# Exploring a minibinder for a HepT-like domain-containing protein

The target is a HepT-like domain-containing protein from Chloroflexota.

Target sequence: MSSSEHLRATVAPGSLAHRIRIDVTDLDRVVQRASSSWHGAQGASPDALVYVESVALNLHGFYSGVERLLELIARHIDRAVPGGDAWHQELLSQMTREVPGVRPAVLSADRAVSLNDLRRFRHIVRHLYTVHLDPERMRPLLSALPALWDEVRADLLAFAEFLEDLAERQSSSDR

Starting binder sequence: SLTRKEQALIMISIAILIFENSPDQSEKMKKDIRELKELKREVEEGGDLPKIMKEFFEILKEYVQ

This is the structural model for those sequences.
């Protein structure tokens, strides 16, 4: 029970909690960059399209960063990662459910719906109109991103606290 | 929550703006603009968000390939 249990026990939940806290900090920067790119677009210059494209890229990076965190939880905690054609929606749905004896729900149902709607909307809008977006008309969507992130951030940090408590209980058990 | 209703209003408003500013508005798109404005009113009046957002994405899906 010595070395192989030590290797398994010392990495899983505490290491994932640490990764969540790091990635939350990175996502804070992504949201901040999206907001800052908005100020550049207000300059009414030939560079306005560059700033709109930068905001669109940061919004994409936001969703992809959140989704990657959820995939890590599914892989390392749940040991079950969705793989079907609808895996994006299935991953969000999985994170709204408790896994009995393993983990609480990671996201509320409302936040999962909001994230999926943002994913669908951004994909569809970007597909339709890649070049001619007016910065002022994008402002309302960009203004909603920090509020959504604050809610998702709180959920992720609460889950990191769960993982830290779990790691502490496992460490105490080993003594 | 306020985030879901606010997000819905913003998404519908942006879609209306994109369509209204399209250089090539078909009669179908003009009809869809009117329908999107109706959906926006339904959100503002406290309508059934899951139903409204389903209808919203069904409209937009017709313009994606």
């Amino acid at each position: 029970m010595s070395s192989s249990e030590h290797l398994r026990a010392t990495v899983a939940p505490g290491s994932l909690a640490h990764r969540i806290r790091i990635d939350v900090t990175d996502l804070d920067r992504v949201v901040q960059r999206a907001s800052s790119s908005w100020h550049g677009a207000q300059g009414a210059s030939p560079d306005a399209l560059v700033y709109v494209e930068s905001v669109a890229l940061n919004l994409h990076g936001f969703y992809s960063g959140v989704e990657r965190l959820l995939e890590l939880i599914a892989r390392h905690i749940d040991r079950a990662v969705p793989g079907g054609d609808a895996w994006h929606q299935e991953l969000l749905s999985q994170m709204t459910r408790e896994v009995p004896g393993v983990r609480p729900a990671v996201l509320s149902a409302d936040r999962a719906v909001s994230l999926n709607d943002l994913r669908r909307f951004r994909h569809i809008v970007r597909h339709l109109y890649t070049v001619h977006l007016d910065p002022e008309r994008m402002r309302p969507l960009l203004s909603a991103l920090p509020a959504l992130w604050d809610e998702v951030r709180a959920d992720l940090l609460a889950f990191a606290e769960f993982l830290e408590d779990l790691a502490e209980r496992q460490s105490s058990s080993d003594r | 929550s306020l985030t879901r209703k606010e997000q819905a209003l913003i998404m519908i408003s942006i879609a209306i703006l994109i369509f209204e500013n399209s250089p090539d508005q078909s009669e179908k798109m003009k009809k869809d603009i009117r329908e999107l404005k109706e959906l926006k009113r339904e959100v503002e009046e406290g309508g059934d968000l899951p139903k409204i957002m389903k209808e919203f994405f069904e409209i937009l899906k017709e313009y994606v390939q």

All structures here are computed, so read every effect on binding as a prediction rather than a measurement.

## Step 1: I10Y+L60Q

Problem: With I10Y+L60Q, would the binder be predicted to hold the target more firmly than the starting design does?

Solution: No, less firmly, and the model cannot place it with confidence. Originally, I10 in binder helix 1 rests against target P140 and L141, and L60 in helix 3 against target I124. A bulky ring and a polar amide may suit these nonpolar spots poorly, but their effects cannot be separated. The starting design stays.

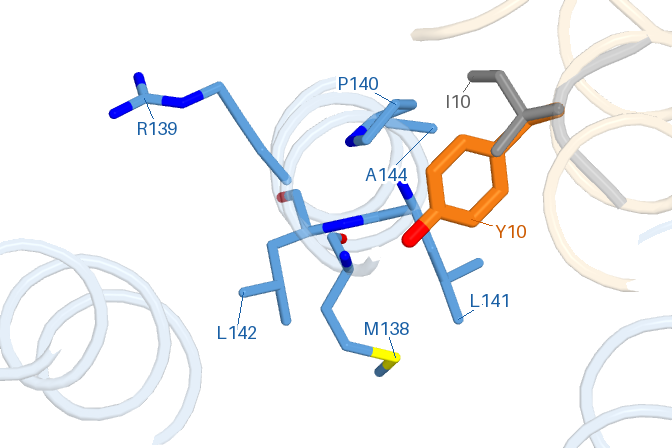
I10Y is overlaid on the earlier pose near target P140 and L141, with the old side chain gray, the new one orange and target residues blue. The close-ups each come from a single predicted structure, whose polar contacts are dashed; some don't hold up in repeat predictions, and the text doesn't count them.

## Step 2: N21G+K61E

Problem: Can you tell whether N21G+K61E weakens or strengthens the binder's predicted grip?

Solution: It strengthens it greatly, and both replacements are carried forward. Position 21 in binder helix 1 has no stable target contact before or after. In helix 3, K61 also has none, whereas E61 forms a salt bridge with target R120 and leans on I124. Pairing opposite charges is a likely explanation, though this step alone cannot assign the credit.

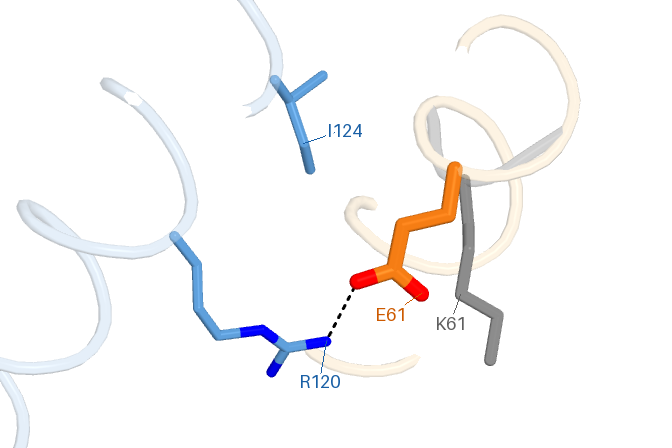
K61E is shown beside target R120 and I124.

## Step 3: L2F

Problem: In the model, does L2F tighten or loosen the complex?

Solution: It tightens it, and this becomes the best design so far. L2, at the start of binder helix 1, makes no lasting contact. F2 lies against target A144, A147 and L148, and its backbone hydrogen-bonds to E151. The larger ring probably covers nonpolar surface that leucine leaves exposed.

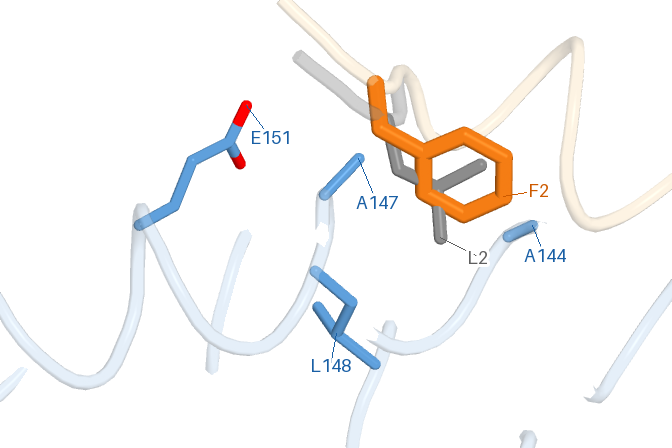
L2F is shown with target A144, A147, L148 and E151.

## Step 4: F2Y+L60F

Problem: Given F2Y+L60F, would the binder be expected to hold on more firmly than the best design so far?

Solution: No, far less firmly, so both are dropped. The binder shifts: Y2 leaves the target's A144 patch for L49, and F60 trades target F121 and I124 for L57, H60 and G61. Binder M11 loses target L118, and binder E61 loses R120 and I124. Either added bulk could be unsettling the original fit.

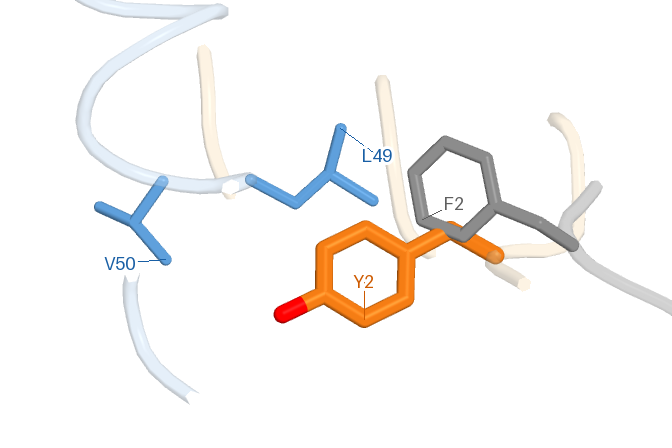
F2Y is shown near target L49 and V50, with the old binder overlaid on the new pose.

## Step 5: Q7N+F57Q

Problem: Would you say Q7N+F57Q weakens or strengthens the computed grip?

Solution: It weakens it greatly, leaving no reliable placement, and neither replacement is kept. In binder helix 1, Q7 touches target S114 and hydrogen-bonds to its backbone. In helix 3, F57 spreads across target D117, R120, F121 and I124. Losing that broad ring is a plausible cause, though the shorter N7 may contribute.

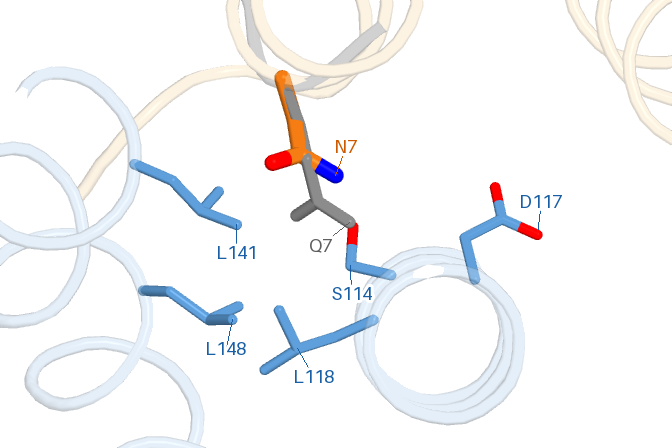
Q7N is overlaid on the earlier pose near target S114, L118 and L148.

## Step 6: I10M

Problem: Does I10M tighten or loosen the modelled complex?

Solution: It loosens it considerably, so I10 stays. Binder M10 retains target L141 but exchanges P140 for A144, while binder Q7 gains a hydrogen bond to target S114. Compact, branched isoleucine may fit here better than a long, flexible chain, even though both are nonpolar.

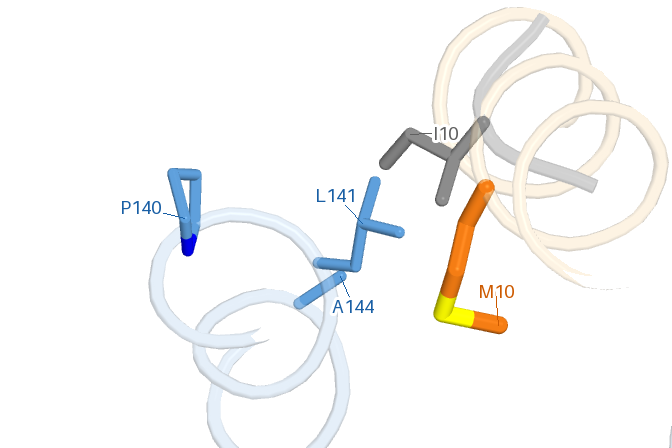
I10M is shown with target P140, L141 and A144.

## Step 7: I18L

Problem: With I18L, would the predicted hold on the target be firmer?

Solution: No, it is less firm, and I18 stays. In binder helix 1, I18 touches target V125, while L18 reaches both V125 and Y129. The contacts do not explain the loss.

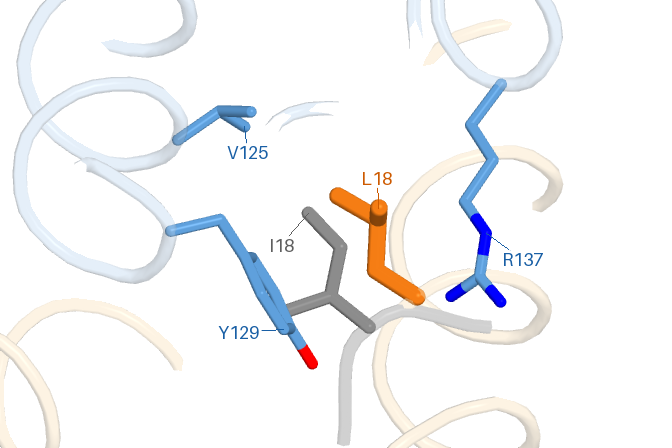
I18L is shown with target V125, Y129 and R137.

## Step 8: E61K

Problem: Can you judge whether E61K weakens or strengthens the expected grip?

Solution: It weakens it sharply, so E61 stays. Binder K61 gives up both the salt bridge to target R120 and the contact with I124. This reversal isolates position 61, supporting the inference that a negative charge facing R120 drives much of the gain in step 2.

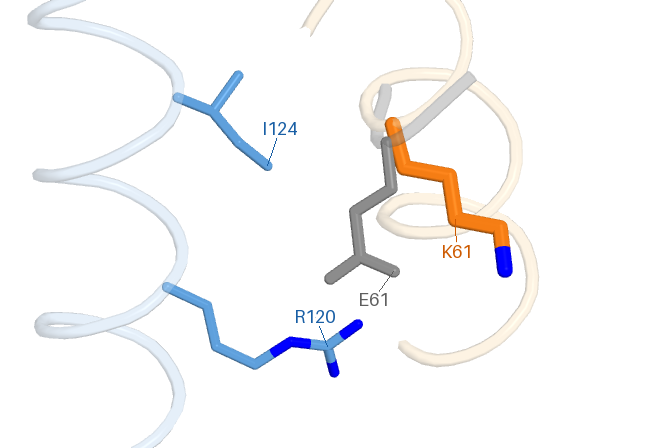
E61K is shown beside target R120 and I124.

## Step 9: F56H+E61R

Problem: In the model, does F56H+E61R tighten or loosen the complex?

Solution: It loosens it greatly, with no trustworthy arrangement emerging, and both are discarded. F56 in binder helix 3 normally meets target F121, and histidine is a more polar partner for that ring. Binder R61 also puts a positive charge where glutamate pairs with target R120. Either could hurt.

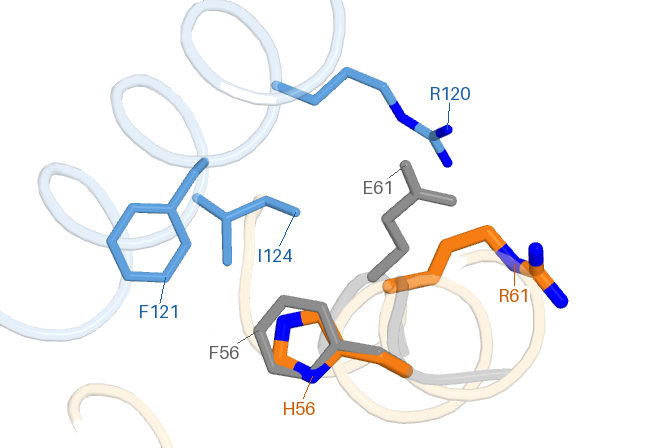
F56H+E61R is overlaid on the earlier pose near target R120, F121 and I124.

## Step 10: Q7L+S22N

Problem: With Q7L+S22N in place, would the binder be predicted to hold on more firmly?

Solution: Yes, more firmly, and both join the best design so far. Binder position 7 gives up its hydrogen bond and contact with target S114, and the leucine settles against target L148. Position 22, in a binder loop, has no consistent contact either way. Nonpolar packing may outweigh the lost bond, but neither replacement is tested alone.

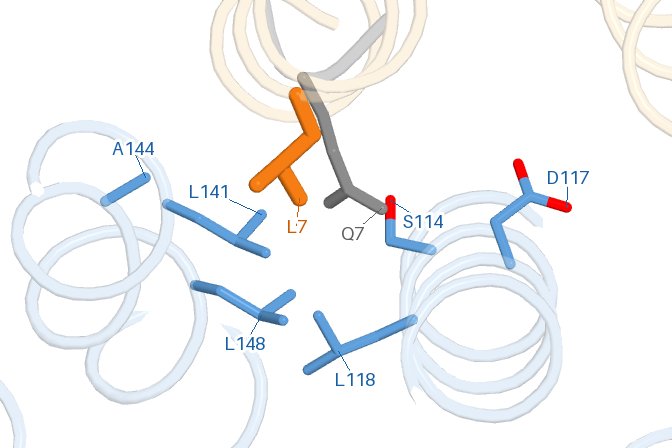
Q7L is shown among target residues including S114, L118 and L148.

## Step 11: G21T+V64N

Problem: Do you expect G21T+V64N to weaken or strengthen the modelled grip?

Solution: It weakens it, so neither is kept. Binder G21 grazes target T130 and H132, while T21 makes no stable contact. Near the end of binder helix 3, V64 meets target I124 and H127, but polar N64 keeps only I124. Binder I14 also loses target L141, and binder I18 loses L128, suggesting a poorer fit overall.

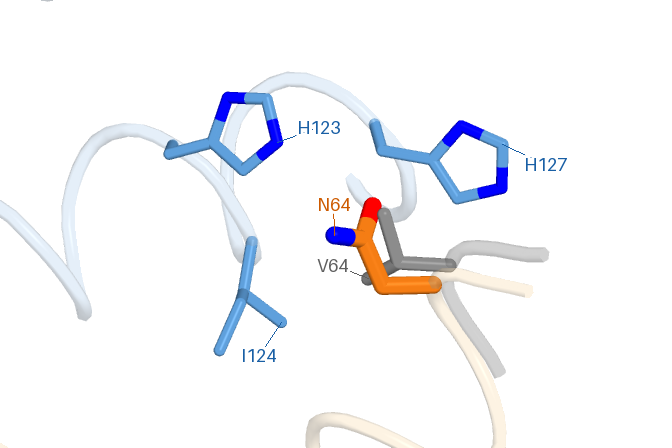
V64N is shown with target H123, I124 and H127.

## Step 12: I14V

Problem: Does I14V tighten or loosen the computed complex?

Solution: It loosens it, and I14 stays. In binder helix 1, I14 nestles among target F121, M138 and L141. Valine, one carbon smaller, misses L141 and probably underfills the space. A new contact between binder F19 and target L128 evidently does not compensate.

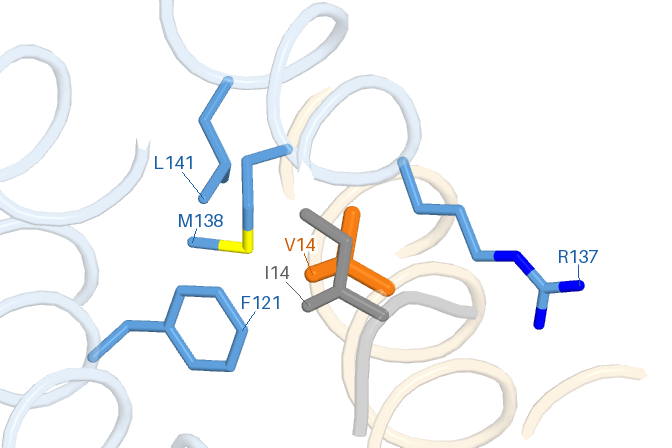
I14V is shown with target F121, R137, M138 and L141.

## Step 13: L17E

Problem: Given L17E, would the binder be expected to hold the target more firmly?

Solution: No, about as firmly as before, and L17 stays. In binder helix 1, L17 lies against target L133 and R137. E17 only brushes R137, forming no salt bridge, and binder I18 loses target L128. The packing at position 17 appears to contribute little.

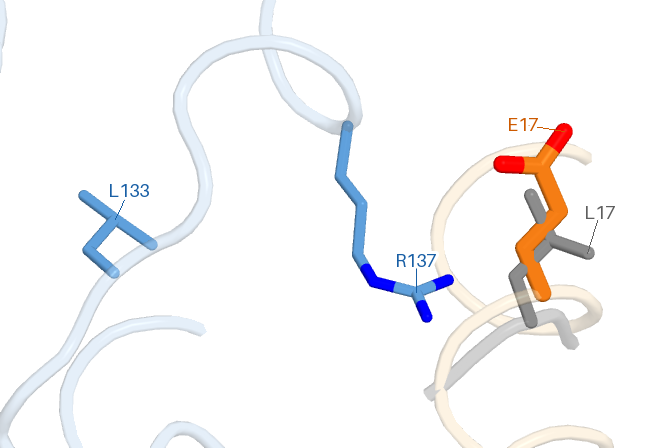
L17E is shown beside target L133 and R137.

## Step 14: M11F+Y63N

Problem: Can you tell whether M11F+Y63N weakens or strengthens the predicted grip?

Solution: It weakens it, and both are dropped. In binder helix 1, F11 keeps methionine's contacts with target D117, L118 and F121 and adds L141. In helix 3, Y63 rests on target L128, which the smaller N63 hardly reaches. Binder P23 also loses target H132. Crowding at 11 or lost coverage at 63 could be responsible.

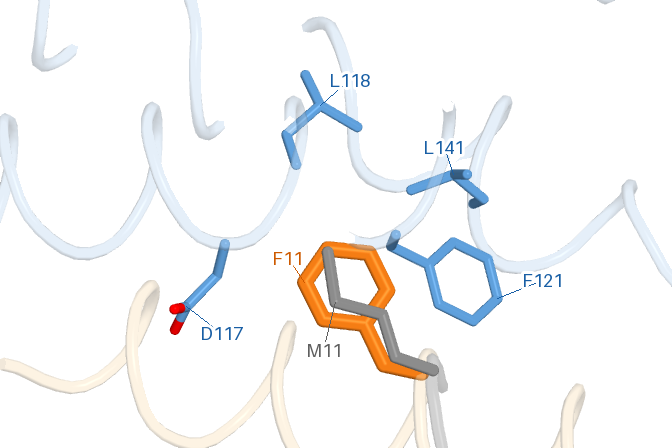
M11F is shown with target D117, L118, F121 and L141.

## Step 15: S1D+F19Y

Problem: In the model, does S1D+F19Y tighten or loosen the complex?

Solution: It loosens it greatly, so neither is kept. At the binder's N-terminus, S1 skims target D110 and E151, and D1 brings a negative charge close to both. In helix 1, Y19 meets target L128 more fully than F19 does, and the backbone of binder L17 gains a hydrogen bond to target R137. Charge repulsion is a likely cause, though it is not isolated.

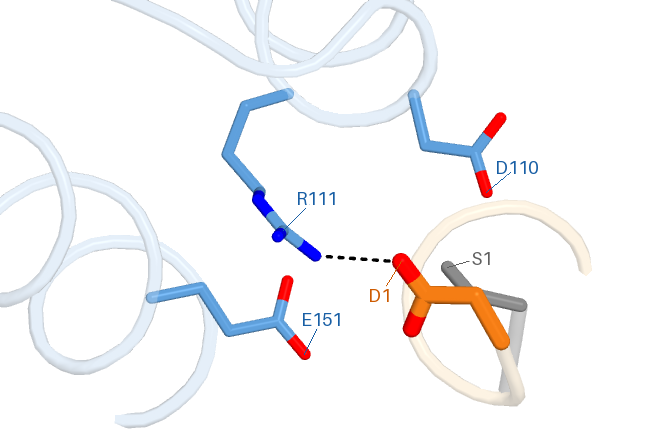
S1D is shown near target D110, R111 and E151.

## Step 16: L17I

Problem: With L17I, would the modelled hold on the target be firmer?

Solution: No, it is essentially unchanged, and L17 stays. Binder I17 touches target L133 and R137 just as leucine does. Together with L17E, this suggests a tolerant position.

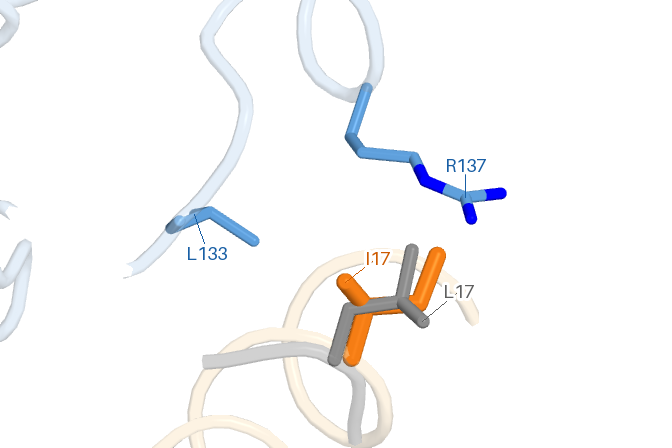
L17I is shown beside target L133 and R137.

## Step 17: R4H+F57L

Problem: Would you say R4H+F57L weakens or strengthens the computed grip?

Solution: It weakens it greatly, and both are discarded. In binder helix 1, R4 touches target V113 and forms a salt bridge with D110. H4 loses D110, instead meeting V113 and S114 and hydrogen-bonding to D117. Binder L57 keeps phenylalanine's other contacts but misses target I124. Elsewhere, binder M53 gains target D117 and binder I14 loses L141. The lost charge pair and the smaller side chain at 57 may both matter.

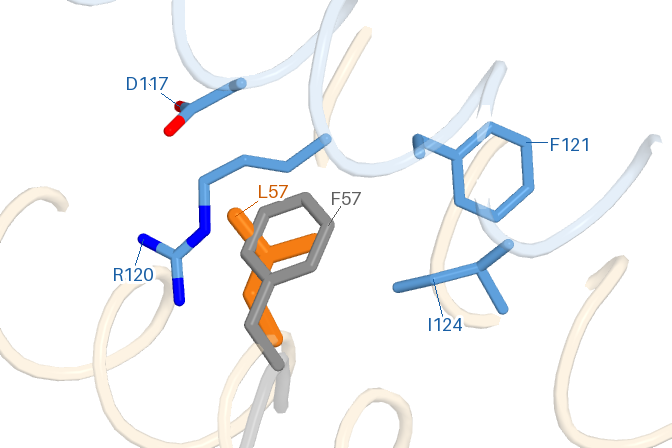
F57L is shown with target D117, R120, F121 and I124.

## Step 18: T3Y+L60F

Problem: Does T3Y+L60F tighten or loosen the modelled complex?

Solution: It loosens it considerably, so neither is kept. In binder helix 1, T3 touches target L148 and hydrogen-bonds to E151. Y3 trades that bond for bonds to the backbone of target A144 and L148, and also reaches A147. Binder F60 adds target L128 to F121 and I124. However, binder R4 loses its salt bridge to target D110, so the larger rings may disturb the fit.

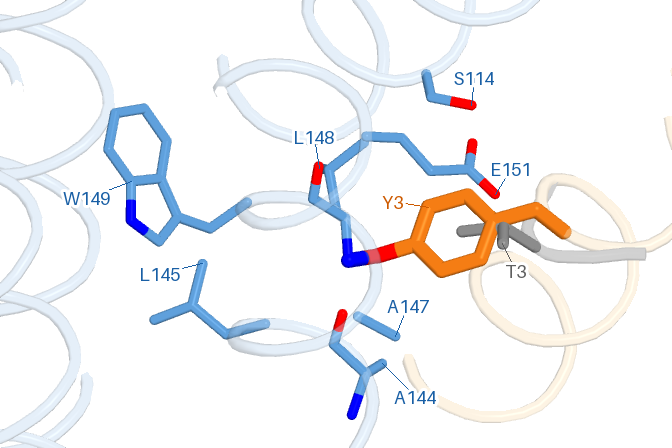
T3Y is shown among target residues including A144, A147, L148 and E151.

## Step 19: M53F

Problem: Given M53F, would the binder be predicted to hold on more firmly?

Solution: No, far less firmly, and M53 stays. In binder helix 3, M53 only grazes target D117, whereas F53 presses against it. Binder R4 switches its salt bridge from target D110 to D117. Binder L17 gains a backbone hydrogen bond to target R137, and binder F19 gains L128. A ring crowding an acidic group, or the redirected arginine, may outweigh those additions.

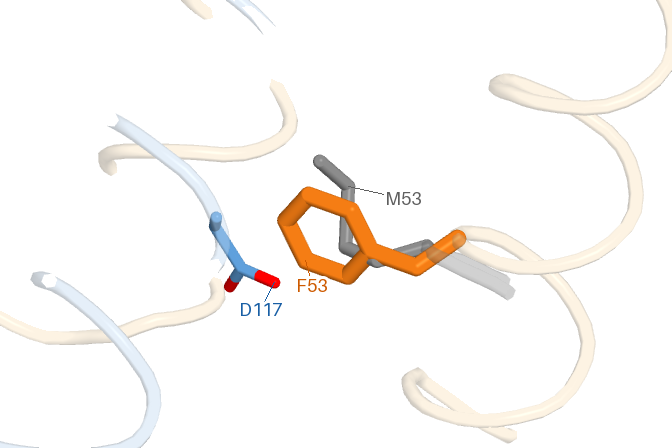
M53F is shown beside target D117.

## The resulting design

The best design overall comes from step 10 and carries L2F+Q7L+N21G+S22N+K61E. It is predicted to bind far better than the starting design, with a confidently modelled interface.

Final binder sequence: SFTRKELALIMISIAILIFEGNPDQSEKMKKDIRELKELKREVEEGGDLPKIMKEFFEILEEYVQ

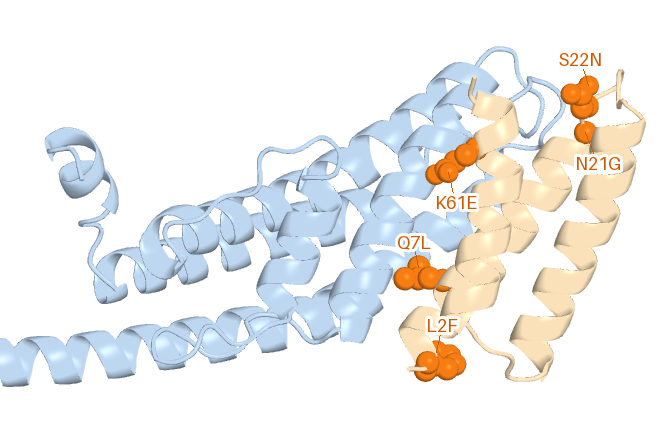
The final complex shows the target in pale blue, the binder in pale orange and side chains that differ from the start as orange spheres.

## What this target wants from a binder

The predictions favor closely fitted nonpolar side chains on binder helices 1 and 3. In helix 1, I10, M11 and I14 cover target L118, F121, M138, P140 and L141, with isoleucine preferred at 10, 14 and also 18. L7 meets target L148, and phenylalanine is favored over leucine at 2, although its contacts do not persist in the final model. In helix 3, aromatic F56, F57 and Y63 and aliphatic L60 and V64 cover target F121, I124, H127 and L128, but the evidence for these comes from paired replacements.

Around this core, the models favor complementary polar groups. The clearest is binder E61 facing target R120. Binder R4 pairs with target D110, and binder T3 hydrogen-bonds to E151. Binder position 17 tolerates both replacements tried.

The predictions argue against a positive charge at binder position 61, a smaller side chain at 14 and phenylalanine at 53. Less directly, they discourage a negative charge at 1, polar replacements in the nonpolar core and bulky rings at 3 or 60. Extra contacts alone often fail to improve predicted binding, especially when an existing salt bridge is lost.